Side-chain swaps in an antibody Fv against NapD

The target is the chaperone NapD from Pseudomonadota: MNICGILVHAHPEGFAAVEQRLLAIPGVEVHGISEEGRAVVTLEEDDEDQMADSMLAIQRLEGVLSASMIYHQREDEEPTKEETMS

The starting Fv, with heavy (HC) and light (LC) chains each numbered sequentially: VH: QVQLQESGPGLVKPSETLSLTCTVSGGLSEDNYWSWIRQPPGKGLEWIGYILASIYTNYNPSLKSRVTISVDTAKNQFSLNLNSVTAADTAVYYCARGNLEEIGNLTILHGMDVWGQGTPVTVSS VL: DIVMTQSPLSLPVTPGEPASMSCRSSQSLVNSDGYTFLDWYLQKPGQSPQLLIYLASNRFSGVSDRFSGSGSGTNFTLKISRVEAEDVGVYYCMQSIQLPYTFGPGTKVDIK

This is the structural model for those sequences.
Amino acid sequence: MNICGILVHAHPEGFAAVEQRLLAIPGVEVHGISEEGRAVVTLEEDDEDQMADSMLAIQRLEGVLSASMIYHQREDEEPTKEETMS
Amino acid sequence: QVQLQESGPGLVKPSETLSLTCTVSGGLSEDNYWSWIRQPPGKGLEWIGYILASIYTNYNPSLKSRVTISVDTAKNQFSLNLNSVTAADTAVYYCARGNLEEIGNLTILHGMDVWGQGTPVTVSS
Amino acid sequence: DIVMTQSPLSLPVTPGEPASMSCRSSQSLVNSDGYTFLDWYLQKPGQSPQLLIYLASNRFSGVSDRFSGSGSGTNFTLKISRVEAEDVGVYYCMQSIQLPYTFGPGTKVDIK
Repeated sequence: MNICGILVHAHPEGFAAVEQRLLAIPGVEVHGISEEGRAVVTLEEDDEDQMADSMLAIQRLEGVLSASMIYHQREDEEPTKEETMS
Repeated sequence: QVQLQESGPGLVKPSETLSLTCTVSGGLSEDNYWSWIRQPPGKGLEWIGYILASIYTNYNPSLKSRVTISVDTAKNQFSLNLNSVTAADTAVYYCARGNLEEIGNLTILHGMDVWGQGTPVTVSS
Repeated sequence: DIVMTQSPLSLPVTPGEPASMSCRSSQSLVNSDGYTFLDWYLQKPGQSPQLLIYLASNRFSGVSDRFSGSGSGTNFTLKISRVEAEDVGVYYCMQSIQLPYTFGPGTKVDIK
């Protein structure tokens, strides 16, 4: 199970519709929307290829001006304890 | 100009909860992430965690079971709660603002460019 | 966790002369797009840390051009072209490529 944060930008006036489109993508939760039209969503997927496909789908949604993954390099050598439970 | 100011009690008893608040002049911008950092007496800096967009948090795994960072947007504040403190939690606690930069498909986090003055906290009976 | 080390831990300096200090990381701080996630901070005596350099080589706004950062991969250098008395303090490097963010132990710069 992989969870990533995604910074989404849309026009503030259209965010209710964008939120509904985001929520239709499996594994997406919407955590808040600013007055400036920025939102953080989380995307939870079991598969890294599915994560990439879902990210592209978010970027292509009607009303989404931009979407970017909040970047942290994954630790490849040892799994961190409880990394999915926070 | 953005200014950060920590507030909270300077003395906390062992096993209790340390609660600190950082007040941000000019408000909590979405173009930034908001961090807590601490420095034990005579020692180096330890990153505690950050919050962005009022809800998205990441914590140092060494503290994760005891720490919560939260935002009160109406008061332009973000806060630190650290449960079950011991003498090892004695430190100066700093709040800091970091930068988000959108580059292609990534948002990267870098450079903590505004720091509070720091608030000393002693854990003692 | 990425371990950050700094050398020397104590650096006595003479005003007017150059100074140099090193930072090393246990893993590469360069991502696939070529960004290097290394910051330098100065903590002057009795003060909070202040940002000097971000992303390895970018001088933060208002920081004297006497300071320069360089390096990539796992080896980084901070240089002061001409030391002034106000440069006294502890210099920390920090990586932000991987959680948790980690600082080096610091290089304490003092006047001889």

All structures and binding outcomes here are computed predictions, and none comes from an assay.

The first mutant is HC T107->F + LC F37->I + LC Q98->I. HC T107, in CDR-H3, hydrogen-bonds to target S68, rests on I70 and pairs backbones with M69 and Y71 (residues without HC or LC are the target's). LC F37 (CDR-L1) touches Y71, and LC Q98 (CDR-L3) touches E75. If these swaps were made, the prediction is that binding would be compromised. The pose shifts, the phenylalanine reaches L7, H9, S66 and S68 but loses the backbone pairing, and neither isoleucine holds a contact. The ring may be too bulky, though the blame could be shared.

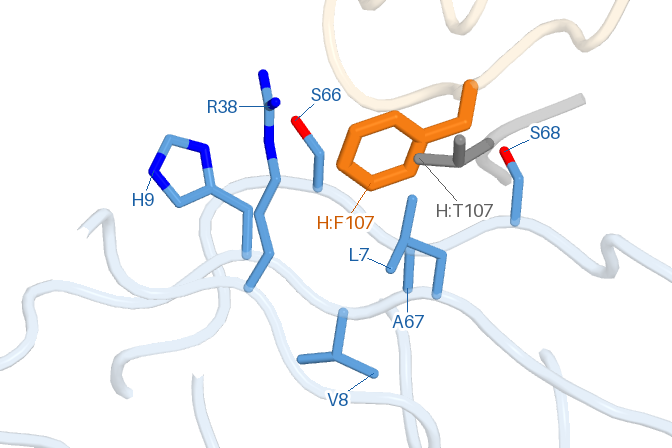
HC T107->F near target L7, H9, S66 and S68, with the old binder laid onto the new pose, the old side chain gray, the new one orange and the target blue. In every panel, a dashed line is a polar contact in that particular model; the description keeps to bonds found in a majority of the models.

Next is HC Y56->F in CDR-H2, where the tyrosine lies against G5, V40, T42 and I70. Benchmarked against the best design so far, still the starting Fv, it ranks about equally for predicted binding. Phenylalanine keeps the same neighbours, suggesting that the ring matters more than the hydroxyl here. The tyrosine stays.

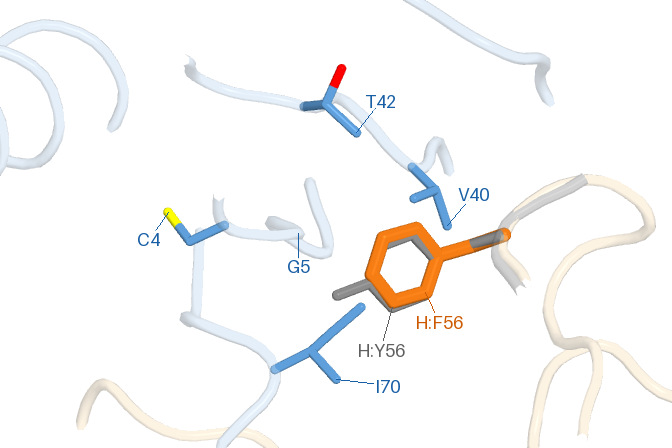
HC Y56->F with target G5, V40, T42 and I70.

HC N105->L changes a CDR-H3 residue that hydrogen-bonds to Q59 and pairs backbones with M69. The swap is expected to leave binding about as is. The Q59 bond goes, so it probably adds little, while the backbone pairing survives. The asparagine stays.

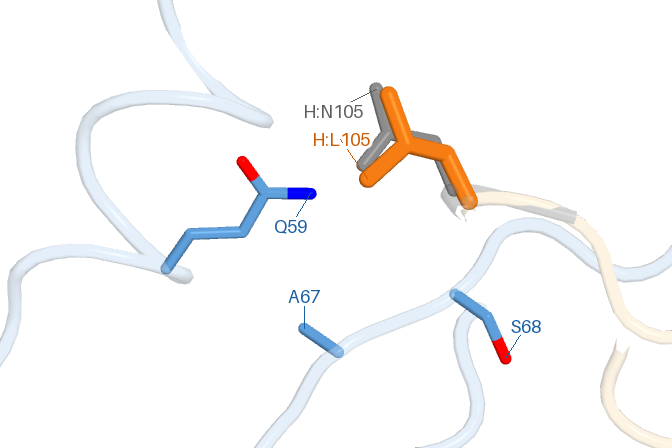
HC N105->L with target Q59, A67 and S68.

Now take HC I55->V + HC L100->F + HC T107->V. HC I55 (CDR-H2) touches H31, HC L100 (CDR-H3) only grazes L7, and HC T107 has its hydroxyl at S68. On a quick pass, the prediction is that this helps binding. HC V55 adds G32, HC F100 settles on L7, and HC V107 contacts L7, S68, M69 and I70 with its backbone pairing intact. Better nonpolar cover of these strands plausibly explains it, though no swap is isolated. All three carry forward.

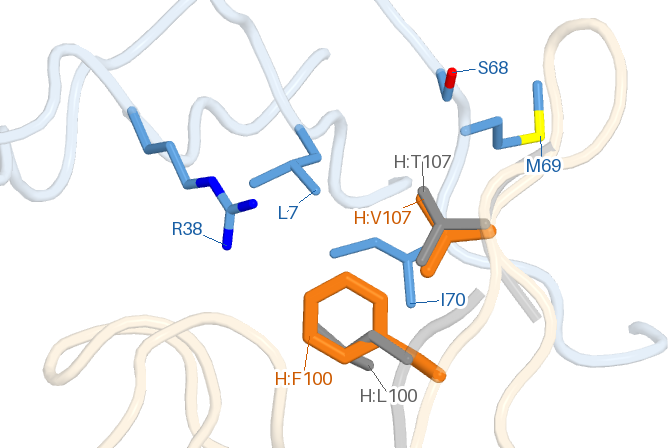
HC T107->V and HC L100->F with target L7, S68, M69 and I70.

In HC N58->L + HC V107->I + LC L99->S, the old HC N58 (CDR-H2) brushes H72, LC L99 (CDR-L3) leans on H72, and HC V107 sits between L7 and I70. Given these swaps, the binder is predicted to bind worse. HC L58 gains nothing, LC S99 lets go of H72, and HC I107 loses the backbone bond to Y71. Either loss could contribute.

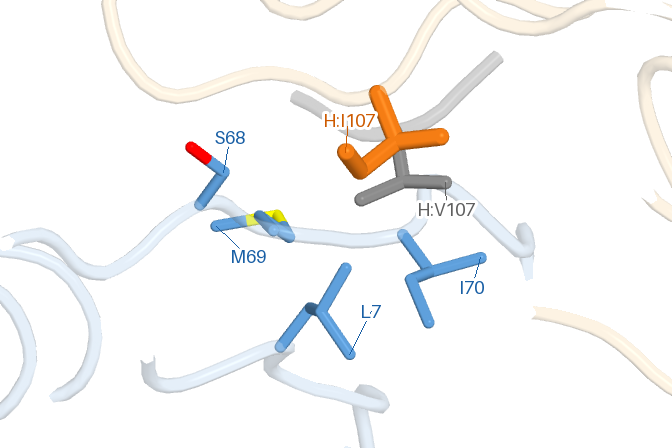
HC V107->I with target L7, S68, M69 and I70.

HC D31->W replaces a CDR-H1 aspartate that forms a salt bridge with R38. Introduced into the best design so far, it is a predicted setback. Tryptophan lies against L7 and R38, but the charge pair is gone and HC E102 loses its hold on H9. Extra surface apparently cannot make up for that.

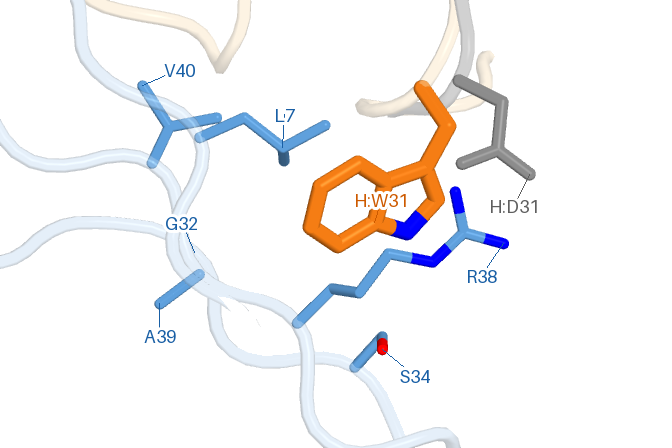
HC D31->W near target L7, S34 and R38, with the old binder laid onto the new pose.

HC L52->F + HC A53->V + HC N58->A all fall in CDR-H2. HC L52 skims V40 and I70, HC A53 touches V40, and HC N58 brushes H72. If these swaps were made, binding would be expected to improve. In a shifted pose, HC F52 spans L7, V40 and I70, HC V53 meets L7 and R38, and HC A58 has no lasting contact. HC E30 also gains a salt bridge to R38. Larger nonpolar groups seem to suit this hydrophobic patch, though the credit cannot be divided here. This becomes the best design so far.

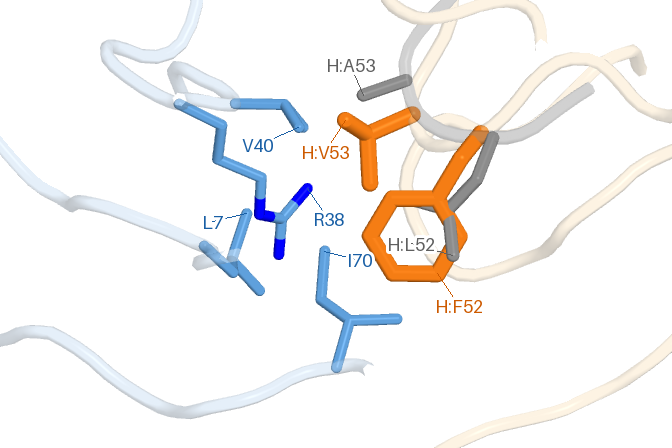
HC L52->F and HC A53->V with target L7, R38, V40 and I70.

Next comes HC Y50->S + HC V55->N + LC Q98->F. HC Y50 (CDR-H2) is only just within reach of I70 and Y71, HC V55 rests on I33 and S34, and LC Q98 on Q73. Against the best design so far, this mutant ranks far lower for predicted binding. LC F98 finds H72, but both new polar residues lack stable contacts, and the pose moves, taking HC F52 off L7 and V40. Losing that nonpolar packing is a likely cost.

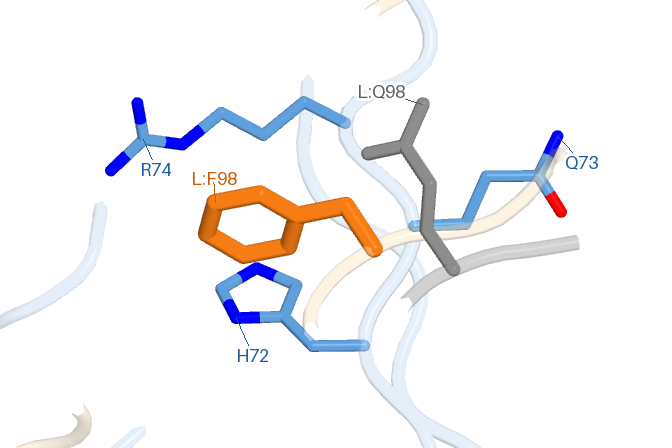
LC Q98->F with target H72, Q73 and R74.

HC E30->Y + HC D31->R + HC Y50->D replaces both CDR-H1 acids, which pair with R38 while sitting near E36, along with the loosely engaged CDR-H2 tyrosine. HC E30 also hydrogen-bonds to S34. The combination is expected to weaken binding greatly. No reliable pose emerges, so new contacts are unknown. Removing both partners of R38 and putting a positive charge beside it is a plausible cause.

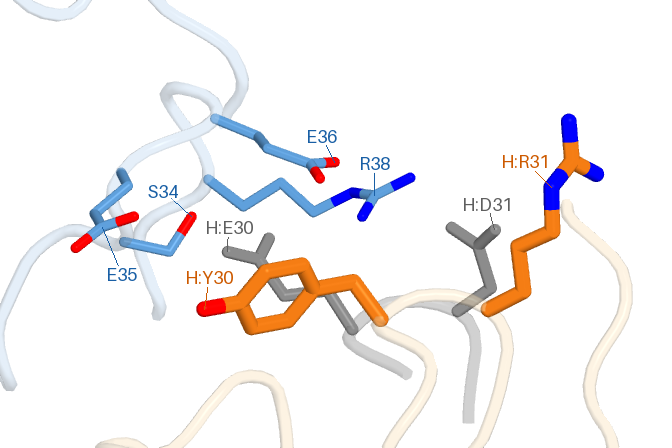
HC E30->Y and HC D31->R near target S34, E36 and R38, with the mutant laid onto the earlier design's pose.

HC D31->W returns alone, now in the design carrying HC F52, where the aspartate pairs with R38 and lies near E36. At a quick look, it seems to hurt predicted binding badly. Tryptophan touches L7, R38 and A39, but the pose shifts, HC E30 loses S34 and HC F52 leaves L7. In both backgrounds, a small acid appears to suit this spot better than a big ring.

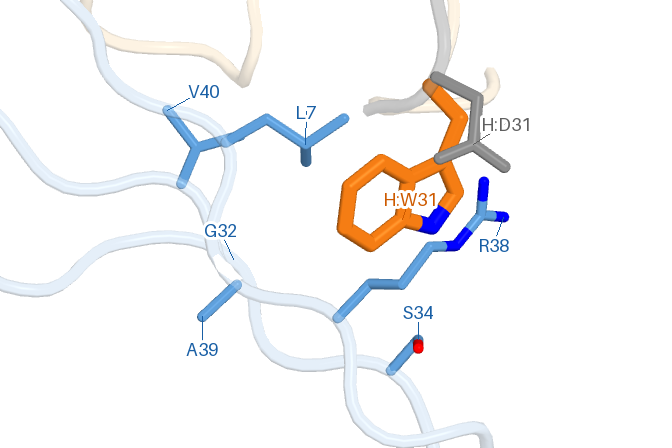
HC D31->W near target L7, R38 and A39, with the old binder laid onto the new pose.

In HC F52->K + HC L106->E + LC L99->F, the old HC F52 covers L7, V40 and I70, and HC L106 (CDR-H3) grazes S68 and M69. LC L99 touches Y71 and makes a backbone hydrogen bond with Q73. With these swaps, the binder is predicted to bind far worse. No dependable pose is found. Placing charges against largely nonpolar surface could be costly, but the swaps cannot be separated.

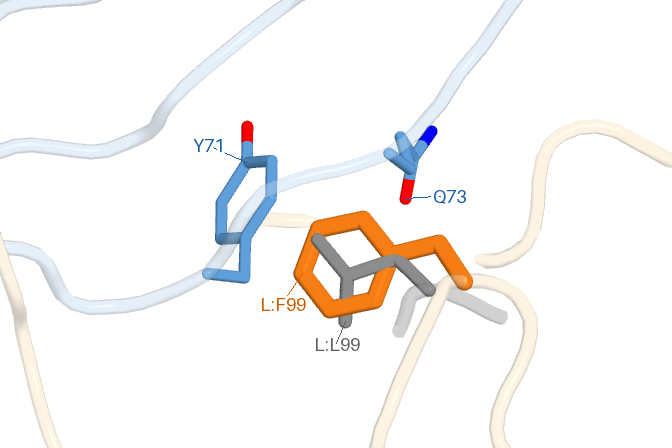
LC L99->F near target Y71 and Q73, with the mutant laid onto the earlier design's pose.

HC V107->A shortens the valine nestled among L7, S68, M69 and I70. In this binder, it is a large predicted setback. The pose shifts, and alanine pairs backbones with M69 and Y71 but packs only against I70. Backbone bonds alone seem insufficient without a side chain that fills the space.

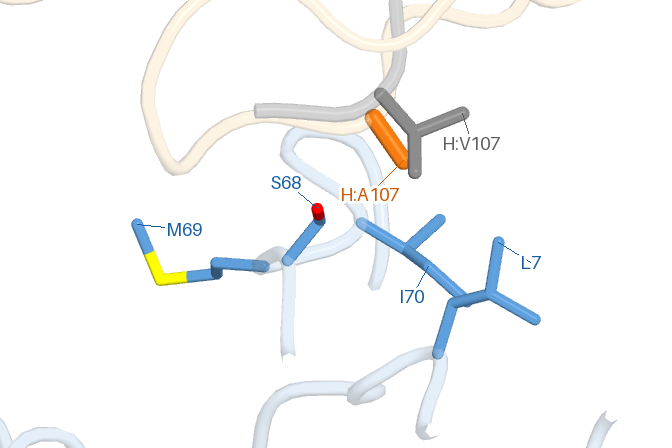
HC V107->A with target L7, S68, M69 and I70.

HC L106->W enlarges the neighbouring leucine, which hardly reaches S68 and M69. If this swap were made, the prediction is that binding would improve. Tryptophan lies against M69 and Y71, and HC F100 regains L7. The broad indole likely covers methionine and aromatic surface that leucine leaves unused. The swap carries forward.

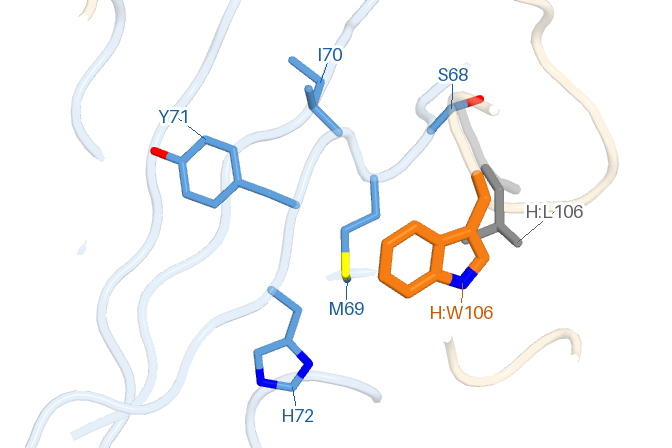
HC L106->W with target S68, M69 and Y71.

HC F52->L restores the original residue where phenylalanine spans L7, V40 and I70. Compared with the best design so far, it ranks lower for predicted binding. Leucine keeps only I70. This isolates one of the earlier CDR-H2 swaps and suggests that the ring's reach across the patch matters.

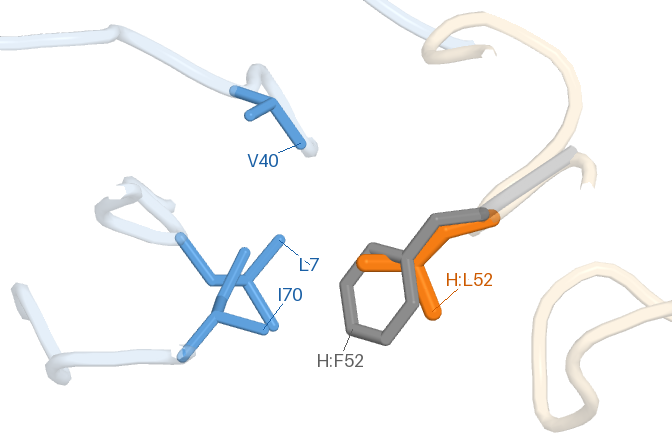
HC F52->L with target L7, V40 and I70.

HC V107->I, this time alone, adds a carbon to the valine facing L7, S68, M69 and I70. It is expected to weaken binding sharply. Isoleucine keeps the same partners and the M69 backbone bond, so its contacts do not explain the drop. HC V53 slips off R38 and HC V55 off I33, perhaps because a snug site cannot take the extra bulk.

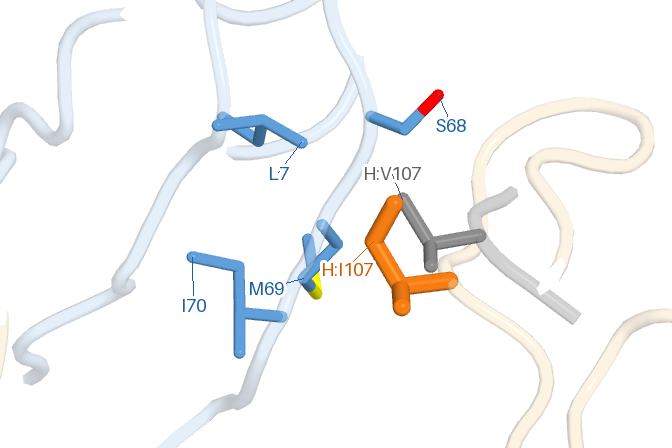
HC V107->I with target L7, S68, M69 and I70.

The best design overall carries HC L52->F + HC A53->V + HC I55->V + HC N58->A + HC L100->F + HC L106->W + HC T107->V, with the light chain unchanged. It has a confidently modelled interface and is predicted to bind far better than the start: VH: QVQLQESGPGLVKPSETLSLTCTVSGGLSEDNYWSWIRQPPGKGLEWIGYIFVSVYTAYNPSLKSRVTISVDTAKNQFSLNLNSVTAADTAVYYCARGNFEEIGNWVILHGMDVWGQGTPVTVSS VL: DIVMTQSPLSLPVTPGEPASMSCRSSQSLVNSDGYTFLDWYLQKPGQSPQLLIYLASNRFSGVSDRFSGSGSGTNFTLKISRVEAEDVGVYYCMQSIQLPYTFGPGTKVDIK

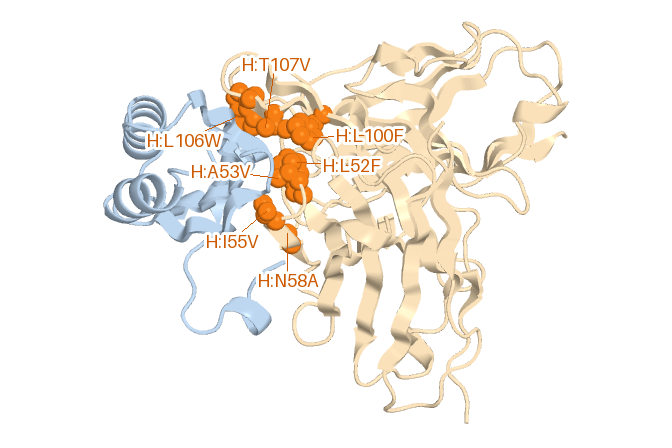
The whole final complex, with the target pale blue, the binder pale orange and side chains that differ from the start as orange spheres.

For NapD, the predictions favor closely fitted nonpolar cover of the strands bearing L7, V40 and I70, with CDR-H3 pairing its backbone to M69. HC 107 does best with valine, as both alanine and isoleucine cost a great deal. Phenylalanine at HC 52 bridges the hydrophobic patch, and tryptophan at HC 106 covers M69 and Y71. Acids at HC 30 and especially HC 31 suit R38. Phenylalanine at HC 100, valines at HC 53 and HC 55 and leucine at LC 99 add packing, though none was tested alone. The HC Y56 hydroxyl and HC N105 amide looked dispensable in the starting design.

The predictions argue against changing the size of HC 107, shrinking HC 52 or trading the HC 31 acid for a bulky ring. More tentatively, since these came only in combinations, they discourage polar or charged replacements at HC 52, HC 55, HC 106 and LC 99, and a positive charge facing R38.